# Side-chain edits in a minibinder against MobC

The target was MobC, a plasmid mobilization relaxosome protein from Bacillota. The binding site lay mainly along its helices and combined aliphatic and aromatic side chains with polar and charged ones.

Target sequence: MRKRNYRVEVKLDQDEFNHLMELVEQSKLSRESYIRMLISGVIPKAAPSKEMLDATRLLRNIANNINQVAKAANSNGSIDVETYKTNYIELQKLIDEIMLLIRAPTKMEDIWQLPKSGQ

Starting design, a minibinder of 78 residues: SDAIERRFKGWNAIQLKNAESEMLAETLGVDDAGNNPGGASDEEMARRYERLAELLDDLRALGKLIMKTIAEEQAAAQ

Modelled complex:
């Protein structure tokens, strides 16, 4: 049974409020949940982007496939070279695809324009 | 890359395959941070992408080394 009966009011200036709201929005948590996690000594992490979730799914598929081939080879006492070559080619291709997703998060970097030194 | 070839110099194909499995598990641990909701700045997301890219680049190099090692072991068996 969850009972939250105590209320605290905190006044923030505009910069503090804007920063808090940005952190809450990025966390995908409610404002109250975010604050309670901080009080518990937990710093919430951002929700992953869709590209990061897609990369995670691809990596899990690669890992599962390689692990199954490795288990079969260990059980048989030999490596099935042609099967491993096929899995190797698939792994290299998937790594290349994931690297393209990771290296160009263009919408996030397009939002951040850092001032150049020496203007 | 050269760093992977130096780190695993002299390892046989079975040892390299075990290292590959460990490196894949580490790579999945970086992505599992995405299951913990929290706030990330654009800088934090870029850092996560950079770390993932580093691990994937290492996996690419290790895969090439495994293929090279398999070929060398086959040649030595002739």
């Amino acid at each position: 049974m969850r009972k939250r009966n105590y209320r605290v009011e905190v006044k923030l200036d505009q910069d503090e409020f804007n920063h808090l709201m940005e952190l809450v929005e990025q966390s995908k948590l409610s404002r109250e949940s975010y604050i309670r996690m901080l009080i518990s000594g937990v710093i919430p992490k951002a929700a992953p982007s869709k590209e990061m979730l897609d990369a995670t799914r691809l990596l899990r598929n690669i890992a599962n496939n390689i692990n199954q081939v490795a288990k079969a080879a260990n059980s048989n006492g030999s490596i099935d070279v042609e099967t491993y070559k096929t899995n190797y080619i698939e792994l290299q291709k998937l790594i290349d695809e994931i690297m393209l997703l990771i290296r160009a998060p263009t919408k996030m970097e397009d939002i951040w324009q850092l001032p150049k030194s020496g203007q | 890359s050269d760093a992977i070839e130096r780190r695993f110099k002299g390892w046989n194909a079975i040892q390299l395959k075990n290292a590959e499995s460990e490196m894949l598990a580490e790579t999945l641990g970086v992505d599992d941070a995405g299951n913990n909701p929290g706030g990330a700045s654009d800088e934090e997301m870029a850092r996560r992408y950079e770390r993932l890219a580093e691990l994937l680049d290492d996996l690419r190099a290790l895969g090439k080394l495994i293929m090279k090692t398999i070929a060398e072991e086959q040649a030595a068996a002739q």

All structures and binding changes described here were predicted computationally, not observed in experiments. Each round made one edit to the parent, meaning the best design up to that point.

## 1. Leu24 to Phe

Leu24, on the binder's second helix, rested against target Ala63 and Ile66. With Phe in its place, predicted affinity for the target worsened greatly.

The variant could not be placed reliably on the target, so its contacts were unknown. A rigid aromatic ring may have been too bulky for the space that leucine occupied between the helices.

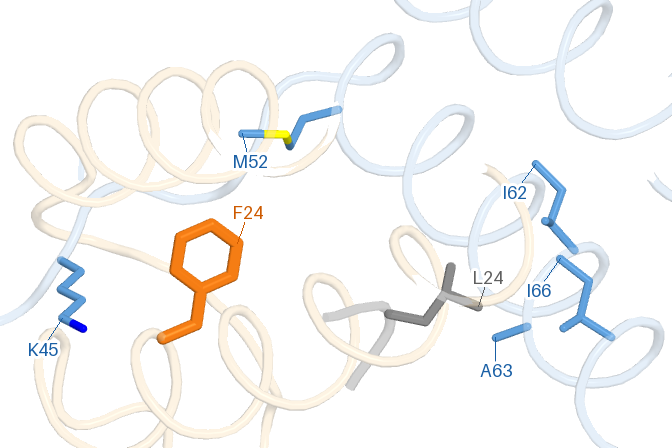
Leu24 to Phe, overlaid on the parent's pose, with the old side chain in gray, the new one in orange and target residues, including Ile62, Ala63 and Ile66, in blue. In every panel, a dashed line is a polar contact in that particular model; the discussion ignores those that don't recur across predictions.

## 2. Leu56 to Trp

Leu56, on the binder's third helix, sat in a hydrophobic patch formed by target Ile95, Ile98 and Met99. In comparison to the parent, the binder carrying Trp56 showed a large loss of predicted affinity.

No dependable complex emerged. Tryptophan is also hydrophobic, but its indole ring probably needed more room than the patch offered.

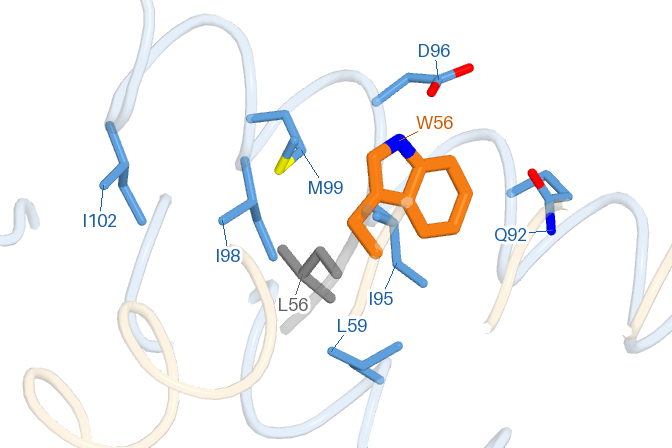
Leu56 to Trp, with nearby target residues including Ile95, Ile98 and Met99.

## 3. Leu56 to Gly

This edit removed the binder side chain that met target Ile95, Ile98 and Met99. With Gly56 present, the binder's modelled hold on the target loosened.

The binding geometry was uncertain. Glycine would leave the hydrophobic patch uncovered and also tends to destabilize helices, and either effect could have contributed.

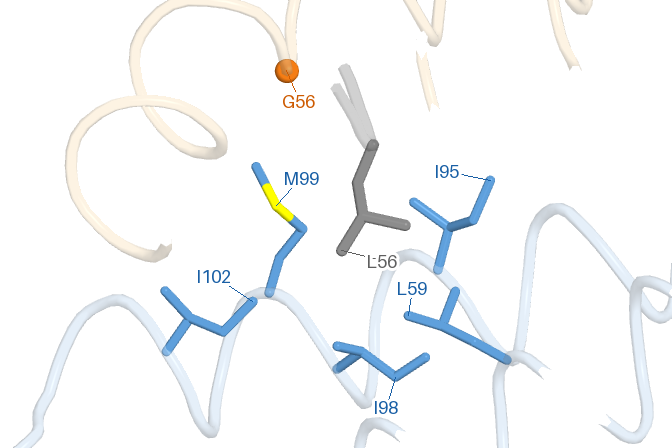
Leu56 to Gly, overlaid on the parent's pose, with target Leu59, Ile95, Ile98, Met99 and Ile102.

## 4. Ile66 to Phe

The binder's Ile66, on its third helix, leaned against target Tyr84. After the change to Phe, computed affinity fell sharply.

The prediction did not settle on a trustworthy arrangement. Although two aromatic rings can pair favorably, the space beside target Tyr84 may have suited only a more compact side chain.

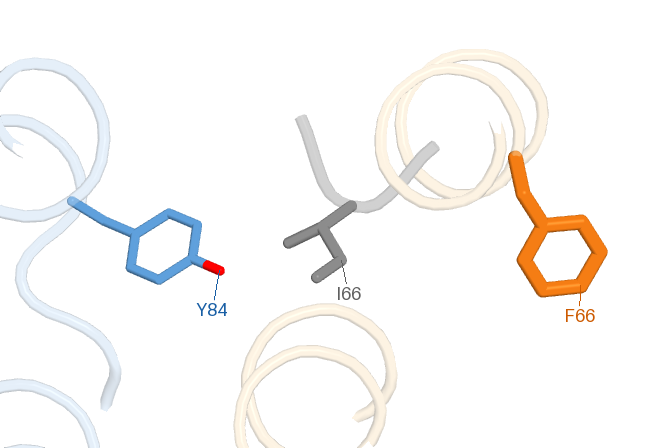
Binder Ile66 to Phe, overlaid on the parent's pose, beside target Tyr84.

## 5. Glu20 to Met

Glu20, on the binder's second helix, lay against target Ile66 and formed a hydrogen bond with target Tyr84. Relative to the parent, the Met20 variant showed a large drop in expected affinity.

Its position on the target was unresolved. Methionine has similar reach but lacks the carboxylate that can accept a hydrogen bond from a tyrosine hydroxyl, which suggested that the polar contact mattered.

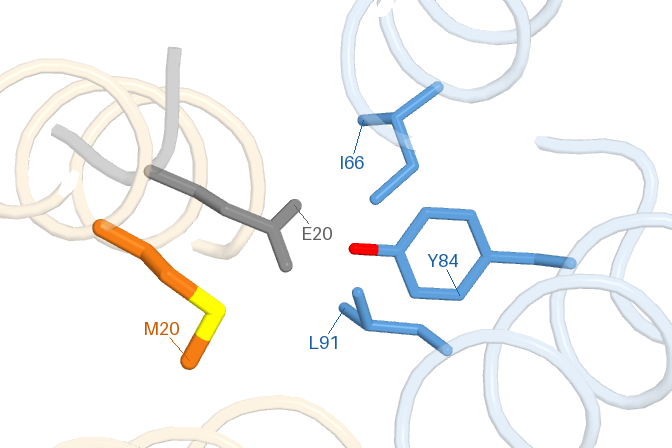
Glu20 to Met, overlaid on the parent's pose, with target Ile66, Tyr84 and Leu91.

## 6. Leu56 to Ile

Binder Leu56, in contact with target Ile95, Ile98 and Met99, was exchanged for its isomer. Once Ile56 was in place, the predicted grip on the target weakened.

New contacts could not be assigned with confidence. Isoleucine has the same volume as leucine but branches nearer the backbone. Together with the Trp and Gly variants, this implied that the patch favored leucine's particular shape as well as its hydrophobicity.

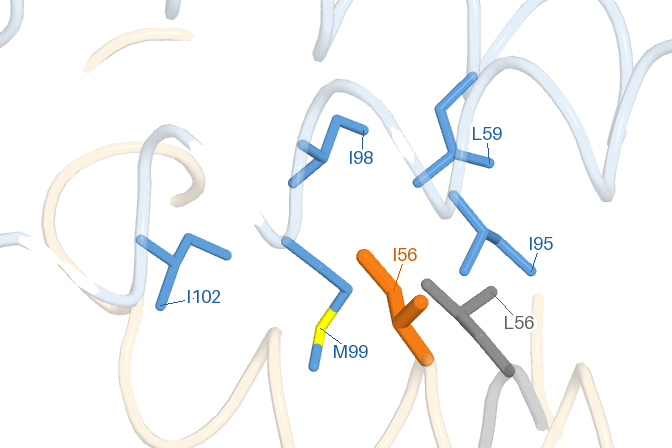
Leu56 to Ile, with target Leu59, Ile95, Ile98, Met99 and Ile102.

## 7. Gly39 to Asn

Gly39 lay in the loop between the binder's second and third helices and had no lasting contact with the target. On its replacement by Asn, predicted affinity improved, and the edit was carried forward.

Asn39 did not engage the target consistently either, but the binder shifted position and its Asn35 gained a hydrogen bond to target Thr56. The benefit was probably indirect: asparagine is less flexible than glycine and may have favored a loop shape that presented nearby residues better.

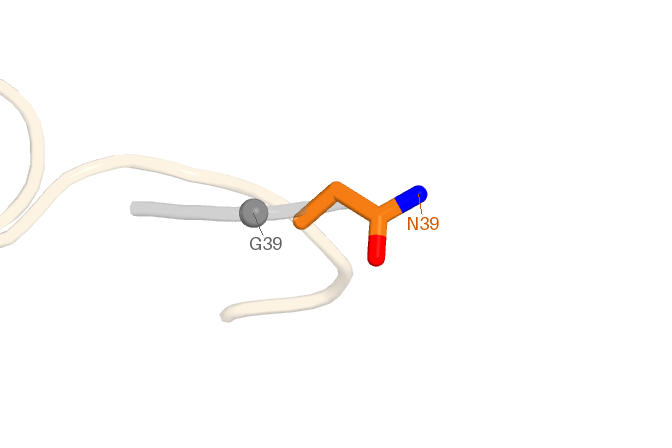
Gly39 to Asn, with the old binder overlaid on the new pose and no target residue near enough to be drawn.

## 8. Ala46 to Leu

Ala46, on the binder's third helix, made no persistent contact with the target. Compared with the parent, which now contained Asn39, the binder carrying Leu46 showed a loss of modelled affinity.

Leu46 reached target Met37, Pro44 and Pro105. Elsewhere, binder Lys17 gained contact with target Ile66, and binder Tyr49 with target Pro48. These additions did not explain the loss, and they showed that a more extensive interface need not rank higher.

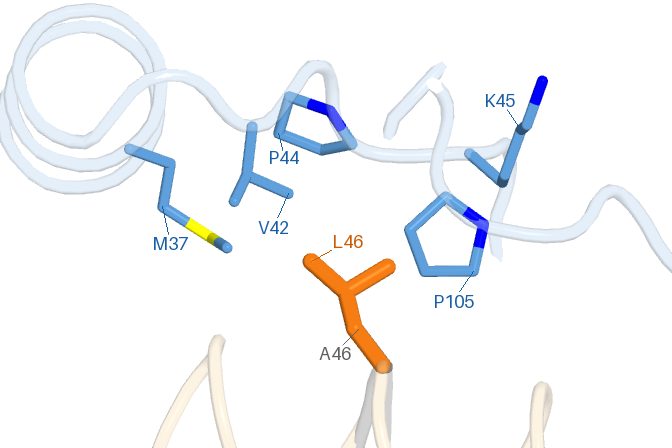
Ala46 to Leu, with the old binder overlaid on the new pose, near target Met37, Val42, Pro44, Lys45 and Pro105.

## 9. Gly63 to Arg

Gly63, on the binder's third helix, only grazed target Tyr84, Tyr88 and Gln92. With Arg63 present, the computed hold on the target loosened drastically.

No reliable binding mode was found. Glycine probably let the helix approach the target closely here, leaving too little room for a long, charged side chain.

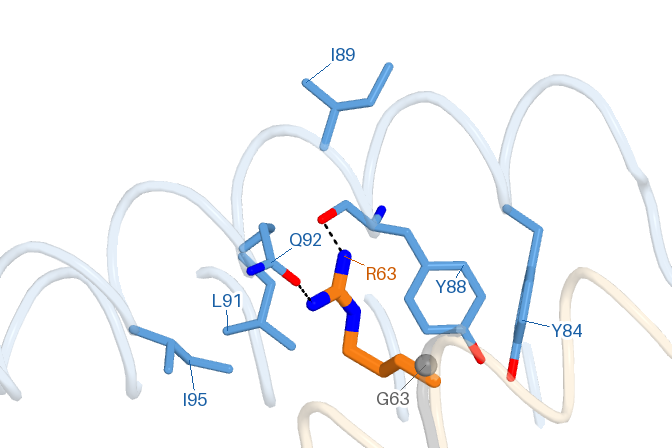
Gly63 to Arg, among target residues including Tyr84, Tyr88 and Gln92.

## 10. Ala13 to Gly

Ala13, on the binder's second helix, brushed target Ile79. Following the edit to Gly, predicted affinity worsened.

Gly13 kept the same marginal contact, so the interface offered no clear explanation. Glycine's lower tendency to form a helix was a plausible cause.

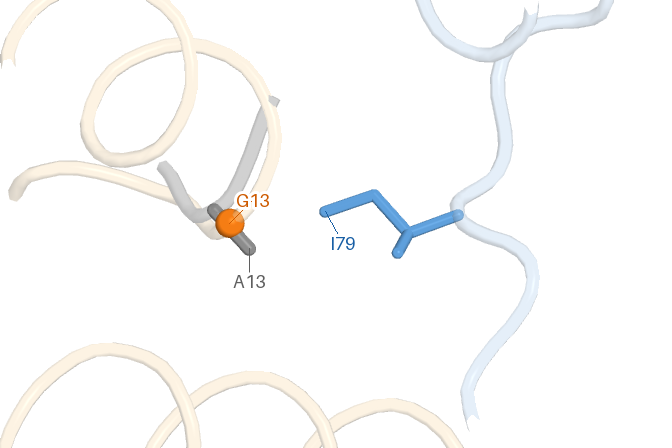
Ala13 to Gly, beside target Ile79.

## 11. Glu20 to Asn

In the parent, binder Glu20 touched target Ile66 and Tyr84 and was hydrogen bonded to the latter. Against that design, the Asn20 variant showed a severe loss of computed affinity.

The complex was too uncertain for its contacts to be read. Asparagine can form hydrogen bonds, but it is shorter than glutamate and neutral. Taken with the Met variant, this suggested that the position needed both reach and a strong acceptor.

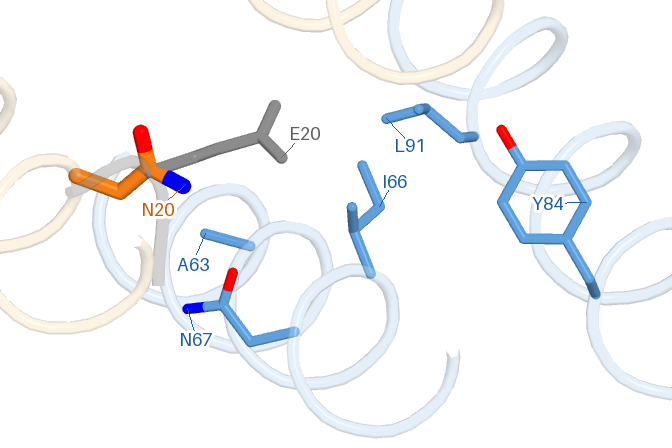
Glu20 to Asn, with target residues including Ile66, Asn67 and Tyr84.

## 12. Met67 to Ile

Met67, on the binder's third helix, stretched across target Tyr84, Lys85 and Tyr88. When Ile occupied the position, the binder's expected hold slackened.

Ile67 still met both tyrosines but no longer reached target Lys85. The longer, more flexible methionine apparently covered this surface better than a short, branched side chain could.

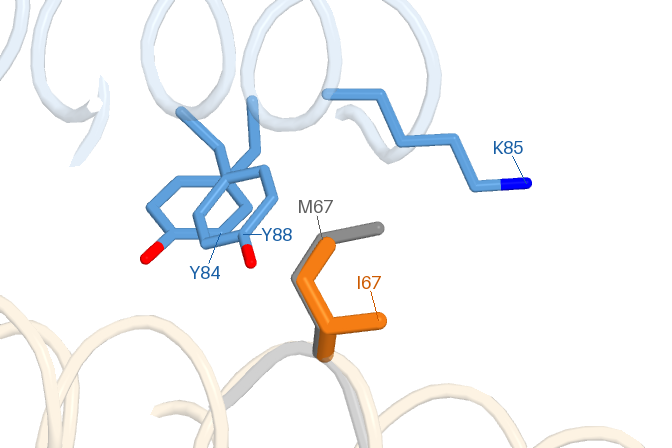
Met67 to Ile, with the old binder overlaid on the new pose, near target Tyr84, Lys85 and Tyr88.

## 13. Asp31 to Met

Asp31, on the binder's second helix, sat against target Thr56 and formed a hydrogen bond with it. With Met substituted, predicted affinity improved, and this variant became the parent.

Met31 gave up the hydrogen bond but stayed against target Thr56 and extended to target Ile98. Binder Leu24 also gained contact with target Leu59. The added nonpolar packing probably outweighed the lost bond, and removing a charge from the edge of a hydrophobic patch may have helped.

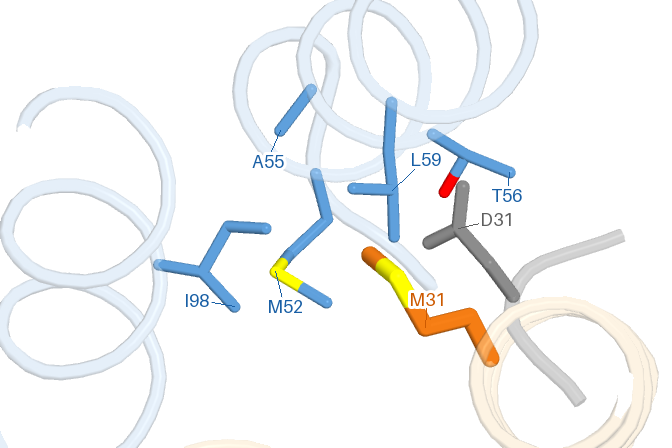
Asp31 to Met, with target Met52, Ala55, Thr56, Leu59 and Ile98.

## 14. Ala13 to Ile

Binder Ala13 still made only glancing contact with target Ile79. In comparison to the parent, now bearing Met31 and Asn39, the Ile13 variant showed a large loss of modelled affinity.

It had no well-defined placement on the target. Isoleucine may have crowded the target loop around Ile79. Since glycine had also fared worse, a small, helix-favoring residue seemed to suit this position.

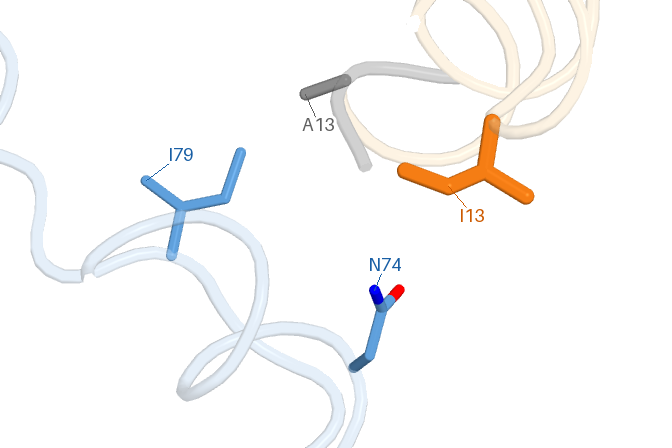
Ala13 to Ile, overlaid on the parent's pose, with target Asn74 and Ile79.

## 15. Asp57 to Glu

Asp57, on the binder's third helix, scarcely reached target Met99. With Glu57 present, the predicted hold on the target stayed about the same, and the parent was retained.

The longer side chain lay more fully against target Met99 while keeping the same charge. That contact was probably too peripheral to contribute much.

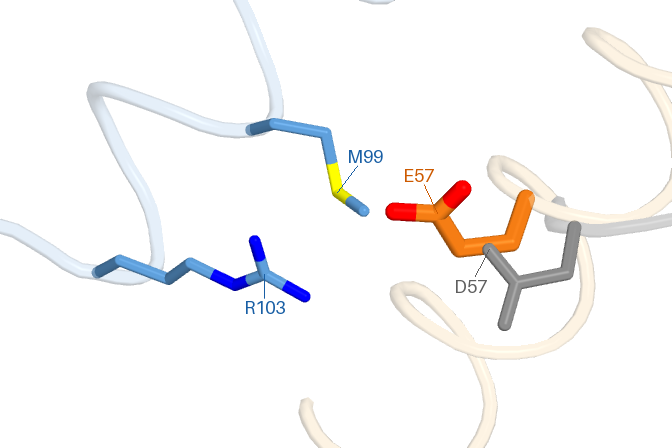
Asp57 to Glu, with target Met99 and Arg103.

## 16. Ser21 to Met

Ser21, on the binder's second helix, lightly touched target Ile66, Asn67 and Ala70. After the edit to Met, computed affinity was essentially maintained, and the edit was not carried forward.

Met21 settled against target Asn67, while binder Leu24 lost its contact with target Leu59. The two changes may have offset each other.

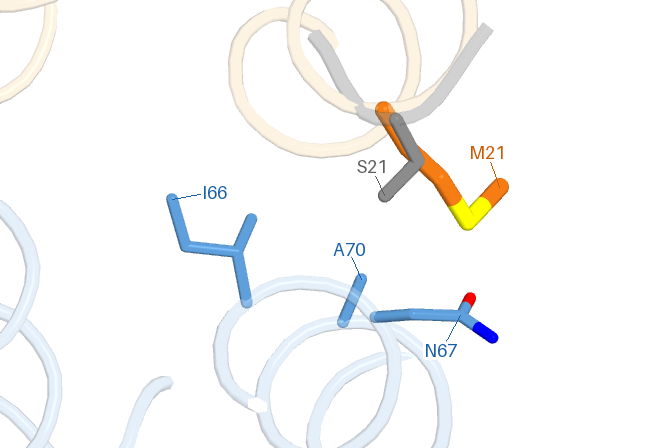
Ser21 to Met, with target Ile66, Asn67 and Ala70.

## 17. Lys17 to Val

Lys17, on the binder's second helix, lay among target Val69, Ala70, Ile79 and Tyr84. Compared with the parent, the binder carrying Val17 showed a gain in predicted affinity, and the edit was kept.

Val17 touched only target Ala70 and Tyr84. Binder Glu20 also lost contact with target Ile66, as did binder Leu24 with target Leu59, so contacts alone did not account for the gain. A compact hydrophobic residue may have avoided the cost of holding lysine's charge in largely nonpolar surroundings.

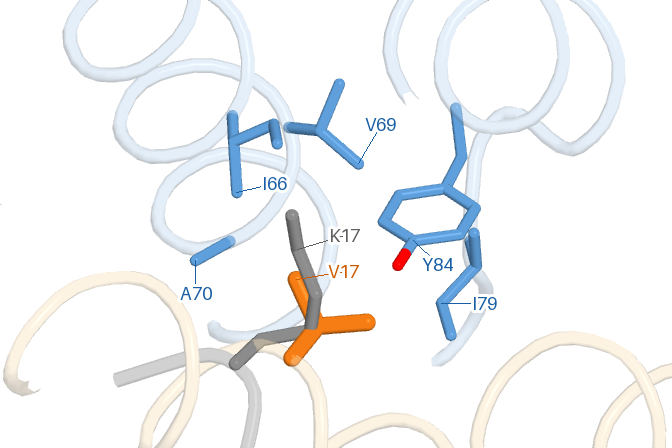
Lys17 to Val, with target Ile66, Val69, Ala70, Ile79 and Tyr84.

## Final design and target preferences

The best design of the series combined Gly39 to Asn, Asp31 to Met and Lys17 to Val. It ranked far above the start in predicted binding, and its interface was modelled with confidence.

Final sequence: SDAIERRFKGWNAIQLVNAESEMLAETLGVMDAGNNPGNASDEEMARRYERLAELLDDLRALGKLIMKTIAEEQAAAQ

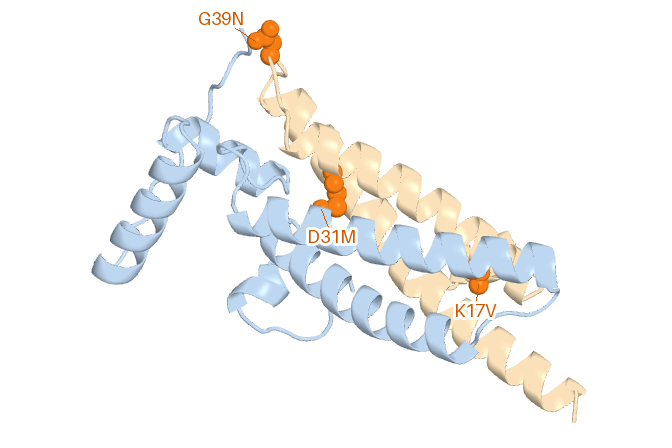
The final complex, with the target in pale blue, the binder in pale orange and the edited binder side chains Val17, Met31 and Asn39 as orange spheres.

The predictions favored two binder helices presenting closely fitted, mostly aliphatic side chains. One cluster surrounded target Tyr84, which met binder Val17, Ile66, Met67 and Ile70 and formed a hydrogen bond with binder Glu20. Here the preferred binder residues were a compact nonpolar one at 17, a long carboxylate at 20, isoleucine over an aromatic ring at 66, and flexible methionine at 67.

Further along the site, binder Leu24 met target Ala63, Ile66 and Leu91, binder Leu56 covered target Ile95, Ile98 and Met99, and binder Met31 bridged target Thr56 and Ile98. Leucine outranked every alternative tried at binder positions 24 and 56, and a long nonpolar side chain outranked aspartate at 31. Asn was favored over Gly at binder loop position 39, apparently through an indirect effect. Salt bridges joined binder Asp32 to target Arg60 and binder Arg60 to target Asp96, although no edit tested their value.

The predictions weighed most heavily against added bulk at binder positions 13, 24, 56, 63 and 66, and against replacing Glu20. They also disfavored glycine at helical positions 13 and 56, isoleucine at 56 and 67, and leucine at 46. Extra contact at 21 or 57 brought no clear benefit. Overall, they favored matching each side chain's shape and polarity to the local surface over simply touching more of the target.